# Fitting a nanobody to a strand edge and its neighbouring helices

An exposed strand edge poses a double chemical problem: its backbone offers hydrogen bonds with strict geometry, while the nonpolar side chains around it call for a matching shape. Here such an edge lies between helices bearing charged residues, on a ribosomal protein eL8/eL30/eS12/Gadd45 domain-containing protein from Nitrososphaerota. All structures and binding outcomes below are computed predictions, not measurements.

Target: MTSLKPFEKTLKNIRKTGKVAYGFKQSLSSSNQSKLIICSSTVTTENITLLEEKCKQNSIPFITTDQNSIGLSKILGLNYRISVFSIIDADESDLNLILSKL

Starting nanobody: QVQLQESGGGLVQAGGSLRLSCAASGSTFGFFMEGWYRQAPGKLRELVAAIYIYGGTKYADSVKGRFTISRDNAKNTVYLQMNSLKAEDTAVYYCNAASISGSGRDDYWGQGTQVTVSS

Predicted complex (target, then binder):
């Protein structure tokens, strides 16, 4: 599982300036349009498997984090809980910064 | 199931050039990074160059300005163009690809190709 703390500033910028989706259902339905999907530890094994299979088919990097939904929301600077964070579009330099440290 | 095959290594004079190729076969879905590492006798393996799925690149300081990594998506092949070669570039060069899916990162490696730079 991936720690998100090194990426906090970058992820907040992506949330503020990029195109994103929240939650399992929206993330699954938009997975073929996503560039990176981040799944909190709160998501069930069944739902992780569904997302993983979709992401593999579409060559979308898919990571799970040890952060639960509260932790993920805190990293993103949100005042509500989310279980999945999908990056649909973002500055390439921000994406490459995250990918280079995985 | 994923197989990486390097080619293009050999003996070259200092100041010369060489182009390494790495062809990927099998299931290549999910790679977020492809690249080249090298290892000289008695030394640790070190990253030489990497290319990421959305176009970013990274180079070791010792090769910046001399080496260029590129990818031909149609051929599933990554290249390392090595110019202005020096004796310290002598090493076995390994092609690498990495995927990440849920539970962690998986790395795939080629067999390696010898590059020897003579004075």
């Amino acid at each position: 599982m991936t720690s998100l703390k090194p990426f906090e500033k970058t992820l907040k910028n992506i949330r503020k300036t990029g195109k994103v989706a929240y939650g399992f259902k929206q993330s699954l339905s938009s997975s073929n349009q996503s560039k990176l999907i981040i799944c909190s530890s709160t998501v069930t094994t069944e739902n992780i498997t569904l997302l993983e299979e979709k992401c593999k088919q579409n060559s979308i990097p898919f990571i799970t984090t040890d952060q639960n939904s509260i932790g993920l929301s805190k990293i993103l600077g949100l005042n509500y809980r989310i279980s999945v964070f999908s990056i649909i579009d973002a500055d390439e330099s921000d994406l490459n910064l995250i990918l280079s440290k995985l | 199931q994923v197989q990486l095959q390097e080619s293009g290594g050999g003996l070259v004079q200092a100041g010369g050039s060489l182009r390494l190729s790495c062809a990927a076969s099998g299931s290549t879905f999910g790679f977020f990074m492809e690249g080249w590492y090298r290892q000289a006798p008695g030394k640790l393996r070190e990253l030489v160059a990497a290319i990421y799925i959305y176009g970013g690149t990274k180079y070791a300081d010792s090769v910046k300005g001399r080496f260029t990594i590129s990818r031909d998506n149609a051929k599933n092949t990554v290249y390392l163009q090595m110019n202005s070669l020096k004796a310290e570039d002598t090493a076995v060069y390994y092609c690498n690809a990495a995927s990440i899916s849920g539970s962690g990162r998986d790395d795939y490696w080629g067999q390696g190709t010898q590059v020897t730079v003579s004075s």

Numbering is sequential along each chain, not by an antibody scheme. Residues belong to the nanobody unless marked as the target's.

In the first binding loop, CDR1, F29 rests on target K56 and F32 on target L99 and L102. In CDR2, Y52 and Y54 flank target L99. In CDR3, I100 covers target P61, I63 and L102, while G102 pairs with the backbone of target F62 and T64. Each design is made from the current lead, the best so far, and compared with it.

## The CDR2 tyrosines and the CDR3 tip

Design 1. True or false: Y52F, Y54P, G55K and S101P together would cost the nanobody some binding.

Result: True, a large loss is predicted, and no reliable pose emerges. The prolines remove the side chains that hydrogen-bond to the backbone of target K35 (Y54) and to target E52 (S101), and may distort both loops. No single mutation can be blamed.

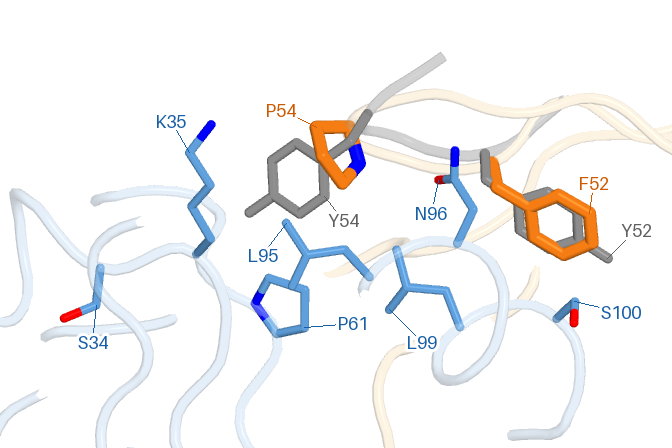
Y54P and Y52F laid onto the earlier pose near target K35 and L99, with old side chains gray, new ones orange and target residues blue. Each close-up shows one of several predicted models, with close polar atoms joined by dashes; the text counts only contacts that most of the models share.

Design 2. Is the combination G30S, Y52W, I100E and G102Y a gain or a loss for binding?

Result: Seemingly a heavy loss, as predicted binding falls and the nanobody's placement becomes uncertain. I100E brings a charge to a nonpolar patch, and G102Y adds bulk where the backbones meet. Either could plausibly disrupt the interface.

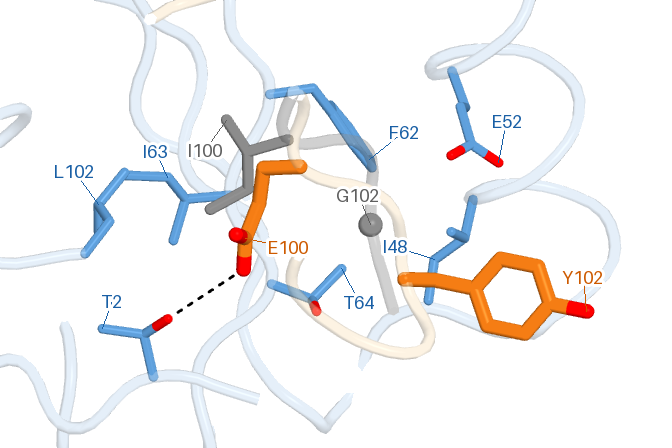
I100E and G102Y beside target F62, I63 and T64.

Design 3. Does I100V, in CDR3, push affinity up or down?

Result: Down, by prediction. Valine still meets target P61 and L102 but no longer reaches target I63. Being one carbon smaller, it probably fills this patch less completely.

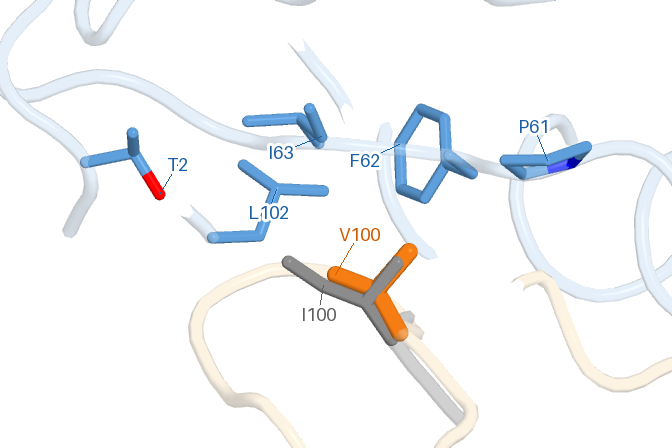
I100V among target P61, I63 and L102.

Design 4. Would the Y54V variant bind less well than the current lead?

Result: Yes, it is predicted to bind far less well, with no dependable pose. Y54 lies against target K35 and L99 and hydrogen-bonds to the former's backbone. Valine has neither the reach nor the hydroxyl, which suggests that this tyrosine anchors CDR2. The starting design remains the lead.

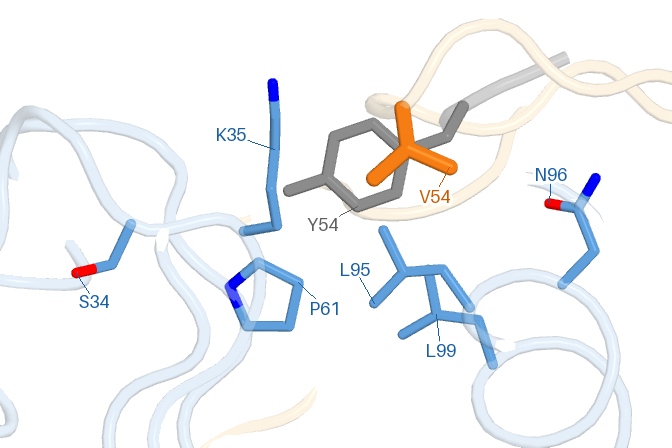
Y54V near target K35, L95 and L99.

## CDR1 and the loop before the target strand

Design 5. Does F32H strengthen the nanobody's hold on the target?

Result: Yes, predicted binding strengthens. Where phenylalanine leans on target L99 and L102, histidine lies against target I60 and P61 and hydrogen-bonds to the backbone of target S59. G30 also bonds to target S59, M33 reaches target L99, and I100 pairs with the backbone of target F62.

A polar ring seems to suit this exposed backbone, although I100 leaves target I63 and S101 stops resting on target E52. F32H is carried forward.

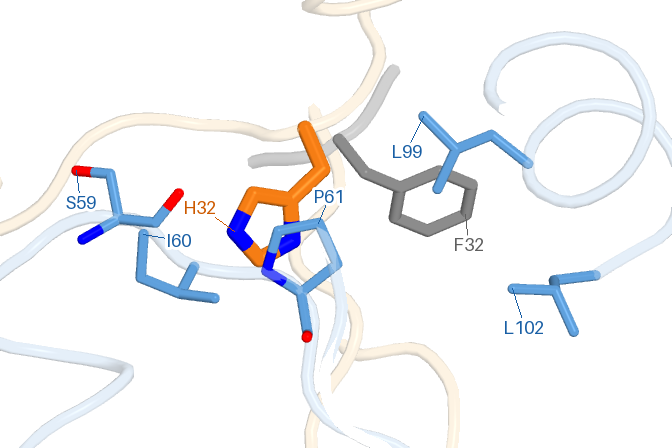
F32H with target S59, I60, P61 and L99.

Design 6. True or false: F29Y with G30A would cost some binding.

Result: False; binding is predicted to improve. F29 only grazes target K56 and S59 in the current lead, whereas tyrosine settles against target K56 and Q57. A30 keeps the backbone hydrogen bond to target S59. Better ring contact or a stiffer loop could be responsible, and both mutations join the lead.

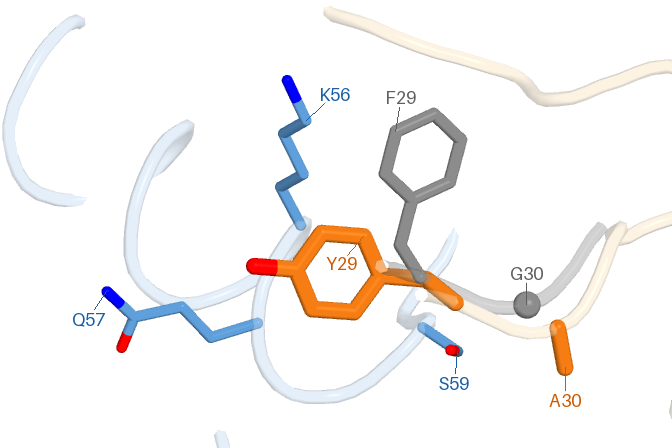
F29Y and G30A beside target K56, Q57 and S59.

## The CDR2 turn and the nonpolar patch

Design 7. In your opinion, does G56Y move affinity up or down?

Result: Down, and steeply, in the prediction. The backbone of G56, in CDR2, hydrogen-bonds to target E92. Tyrosine loses that bond and lies on target N96, which Y52 no longer contacts. The turn may need glycine's small size or unusual backbone angles.

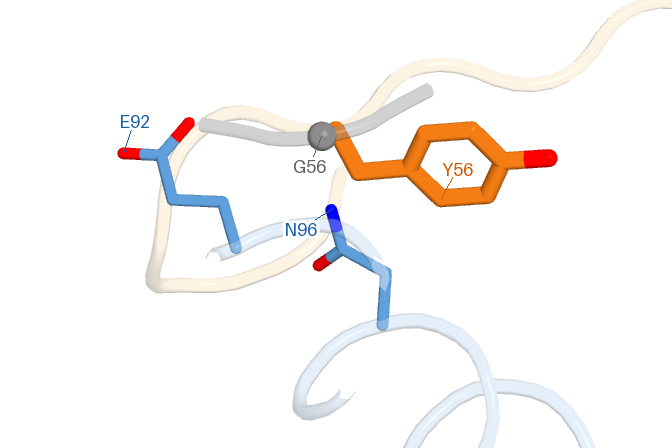
G56Y next to target E92 and N96.

Design 8. Would G56T with I100L bind less well than the current lead?

Result: Yes, modelled binding is much weaker. T56 trades the bond to target E92 for one to target N96. L100 adds contact with target I63 but loses the backbone pairing with target F62, and H32 releases target S59. The new contacts apparently fail to repay these losses.

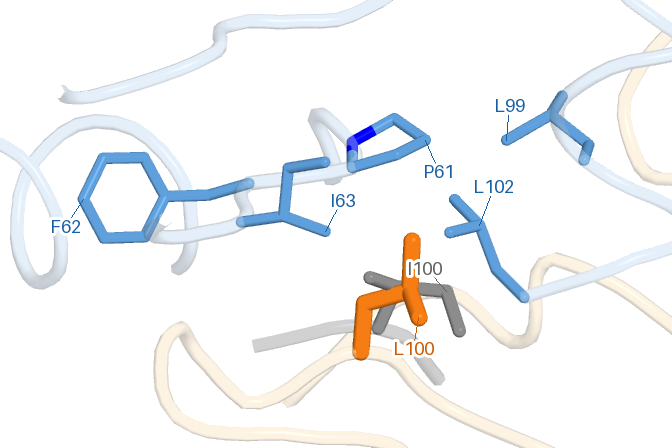
I100L among target P61, F62, I63 and L102.

Design 9. Would H32Y with G56A hold the target less well than the current lead?

Result: Yes, far less well, by prediction. Y32 turns from target S59, I60 and P61 to target L99 and L102, and A30 loses its hydrogen bond. Even the small A56 gives up the bond to target E92, so either loop could account for the fall.

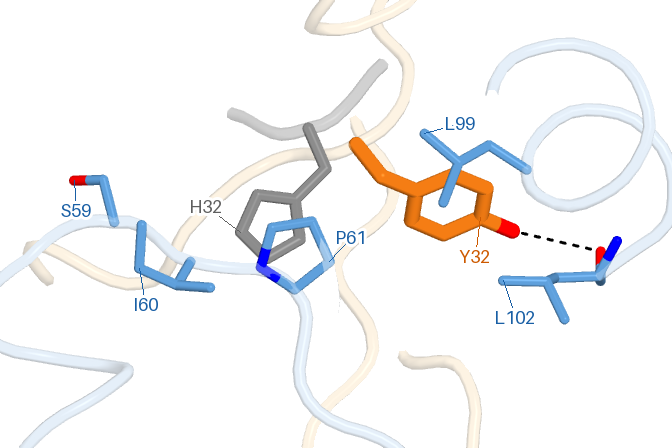
H32Y with target S59, P61, L99 and L102.

Design 10. Do H32Y and I100V together tighten binding?

Result: No, computed binding gets much weaker. Y32 exchanges histidine's contacts for one with target L99, from which M33 and Y52 withdraw, perhaps crowded out. V100 also loses target P61 and the backbone pairing with target F62.

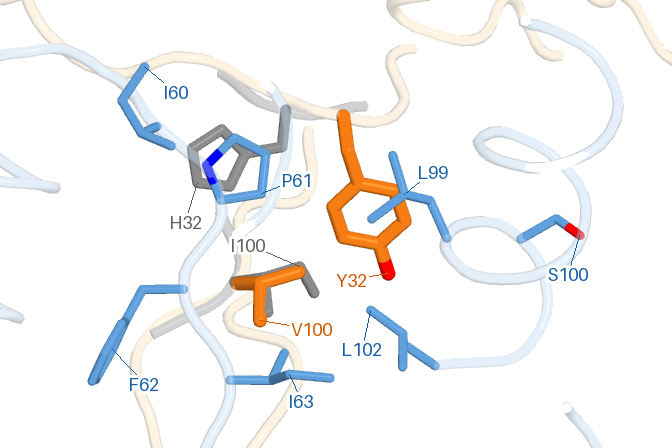
I100V and H32Y near target P61, F62, I63 and L99.

## The strand edge and its flanks

Design 11. True or false: G102E with S103K, both in CDR3, would cost some binding.

Result: True, and the expected loss is large. E102 preserves glycine's backbone hydrogen bonds but places its carboxylate near that of target E52, making repulsion a likely cause. K103 has no stable partner, where serine just brushes target E52.

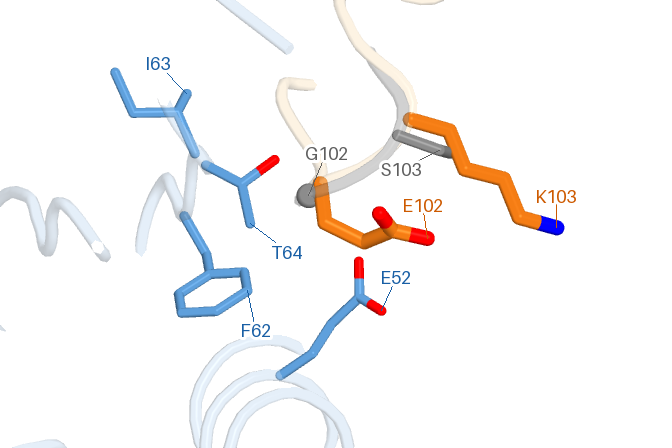
G102E and S103K beside target E52, F62 and T64.

Design 12. Would you call A30Y, Y54L, G55V and S101N, taken together, a gain or a loss?

Result: Seemingly a loss, and a large one in the prediction. Without a trustworthy pose, there are no new contacts to read. Leucine cannot reproduce the Y54 hydrogen bond to target K35, which recalls Y54V, though the other mutations may contribute.

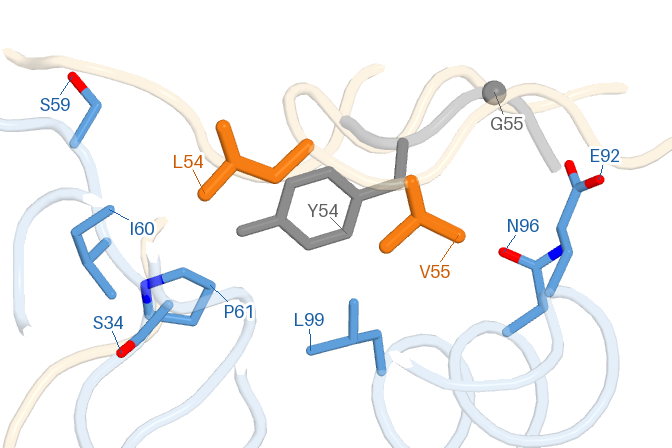
Y54L and G55V near target S34, E92, N96 and L99.

Design 13. Which way do H32Y, M33L, G56A and R105K push affinity?

Result: Far down, as modelled. K105 keeps arginine's hydrogen bond to the backbone of target L102. However, Y32 only skims target L99, L33 and Y52 lose contact with it, and the bonds to target S59 and E92 disappear. The damage seems to lie in CDR1 and CDR2.

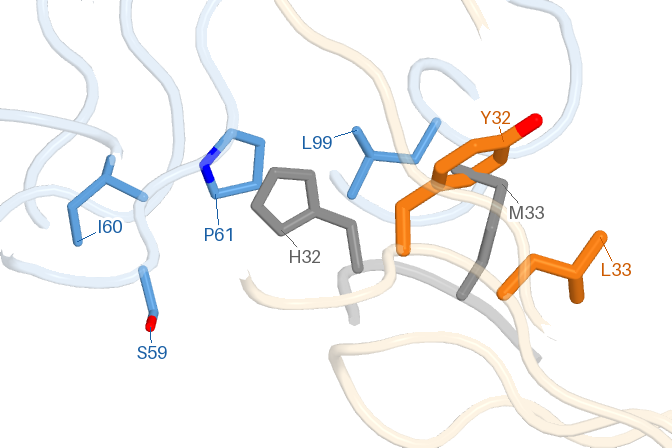
H32Y and M33L with target S59, P61 and L99.

Design 14. Would Y52N with Y54W bind less well than the current lead?

Result: Yes, much weaker binding is predicted. W54 still covers target K35, L95 and L99 but lacks tyrosine's hydrogen bond. N52 bonds to target N96 while leaving target S100, and G56 releases target E92. Aromatic bulk at position 54 appears insufficient in this pairing.

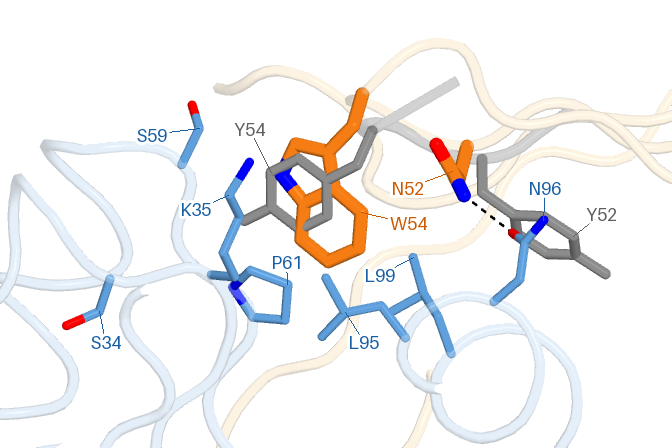
Y54W and Y52N near target K35, N96 and L99.

Design 15. Do Y29L and H32Y strengthen the grip on the target?

Result: No, predicted binding weakens greatly. L29 scarcely reaches target K56, where tyrosine covers target K56 and Q57. Y32 again shifts to target L99 and L102, and its bond to the latter's backbone apparently cannot offset the CDR1 contacts lost.

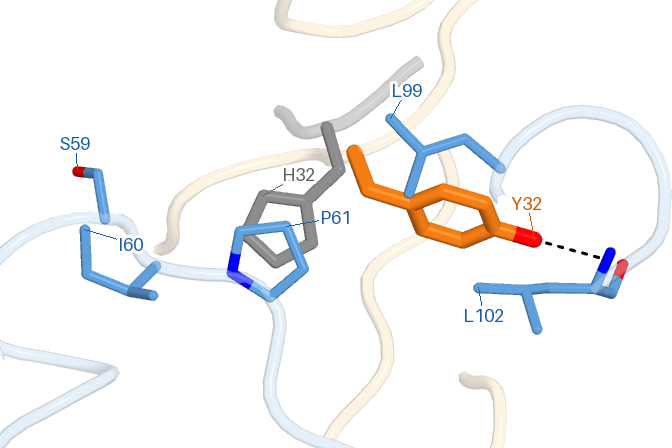
H32Y amid target S59, I60, L99 and L102.

Design 16. True or false: G56E with R105N would cost some binding.

Result: True; the computed loss is large, and no clear pose remains. G56E puts an acid where glycine bonds to the acidic target E92, and R105N shortens the side chain that reaches target L102. Both are plausible causes. Design 6 is still the current lead.

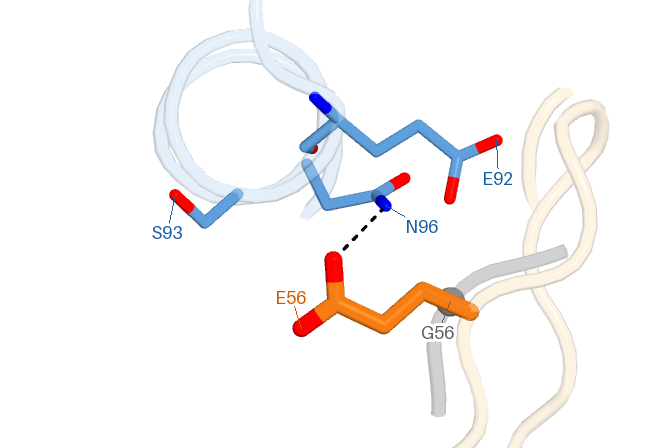
G56E beside target E92, S93 and N96.

Design 17. Is the CDR3 set A98K, I100V, S101L and G104R a gain or a loss, in your view?

Result: Seemingly a gain in predicted binding. S101 hardly meets the target, whereas leucine lies against target E52, K56 and F62, probably using the charged residues' hydrocarbon stems. V100 covers target P61 and I63, K98 only grazes target L102, and R104 has no lasting contact.

CDR1 also shifts: Y29 leaves target Q57 for target S59 and I60, bonding to the latter's backbone, while A30 and H32 lose their bonds to target S59. L101 is a tempting explanation, since I100V alone loses ground in design 3, but it is never isolated. All four mutations are carried forward.

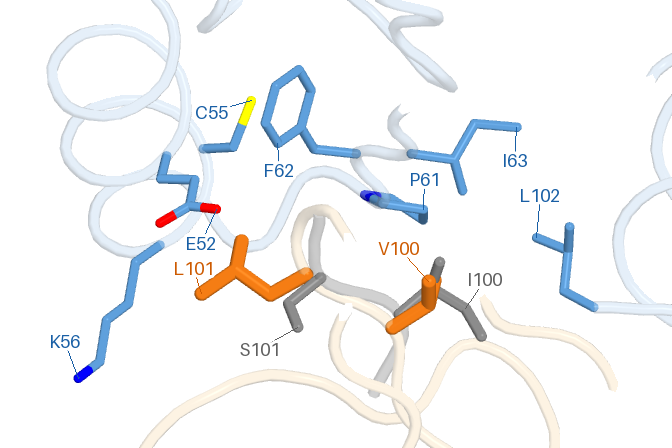
I100V and S101L with target E52, K56, F62 and I63.

Design 18. Do Y29R, Y52R, Y54S and S103E send affinity up or down?

Result: Sharply down, by prediction, with no convincing pose. The three tyrosines supply broad contact and hydrogen bonds to the backbone of target I60 and K35. Replacing them all probably strips away too much of the interface.

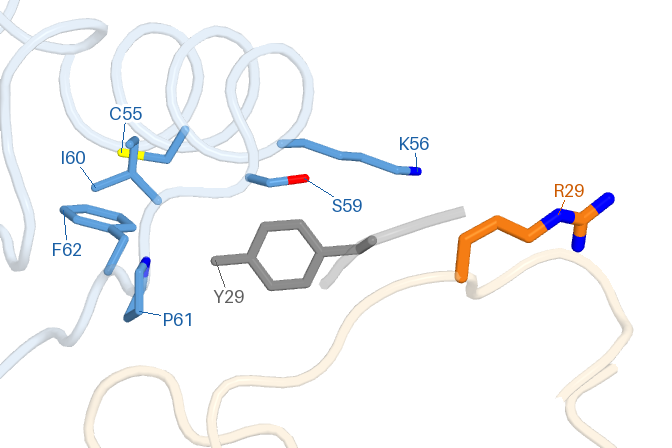
Y29R laid onto the earlier pose near target K56, S59 and I60.

Design 19. Do M33T, Y52L, V100W and S103H strengthen the nanobody's hold?

Result: No, binding is expected to be much weaker. W100 reaches target I63 and L102, and H103 meets target M1 and T64. Yet position 100 loses target P61, L52 loses target L99, T33 loses target S100, and Y29 leaves target S59 and I60. The bulkier CDR3 may unseat the other loops, though their own mutations could matter as much.

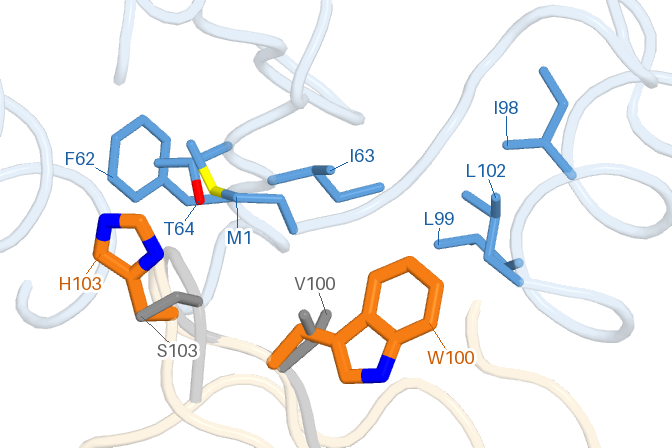
V100W and S103H near target M1, I63, T64 and L102.

## The interface as a whole

The best overall is design 17, carrying F29Y, G30A, F32H, A98K, I100V, S101L and G104R. It is predicted to bind far better than the start, with a confidently modelled interface.

Final nanobody: QVQLQESGGGLVQAGGSLRLSCAASGSTYAFHMEGWYRQAPGKLRELVAAIYIYGGTKYADSVKGRFTISRDNAKNTVYLQMNSLKAEDTAVYYCNAKSVLGSRRDDYWGQGTQVTVSS

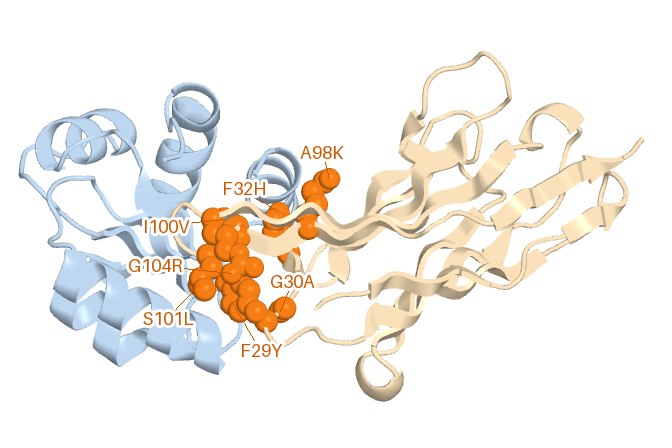
The final complex, with the target pale blue, the nanobody pale orange and side chains that differ from the start as orange spheres.

In CDR3, the predictions favor glycine at 102, paired with the backbone of target F62 and T64, beside moderately sized nonpolar residues: isoleucine or valine at 100, depending on its neighbours, and leucine at 101. In CDR2, they favor tyrosine at 54 to bond with target K35, glycine at 56 beside target E92, and tyrosine at 52 over target L99, although that position is never changed alone.

In CDR1, they favor tyrosine at 29 with alanine at 30, and histidine at 32. That histidine ends up against target L99 and L102, bonded to the former's backbone, so its value may lie in being a compact polar ring with a choice of partners.

The predictions argue against adding a side chain at 56 or removing the hydrogen bond from 54. On the weaker evidence of combined mutations, they also disfavor tyrosine at 32, charge or great bulk at 100, and acids facing target E52 or E92.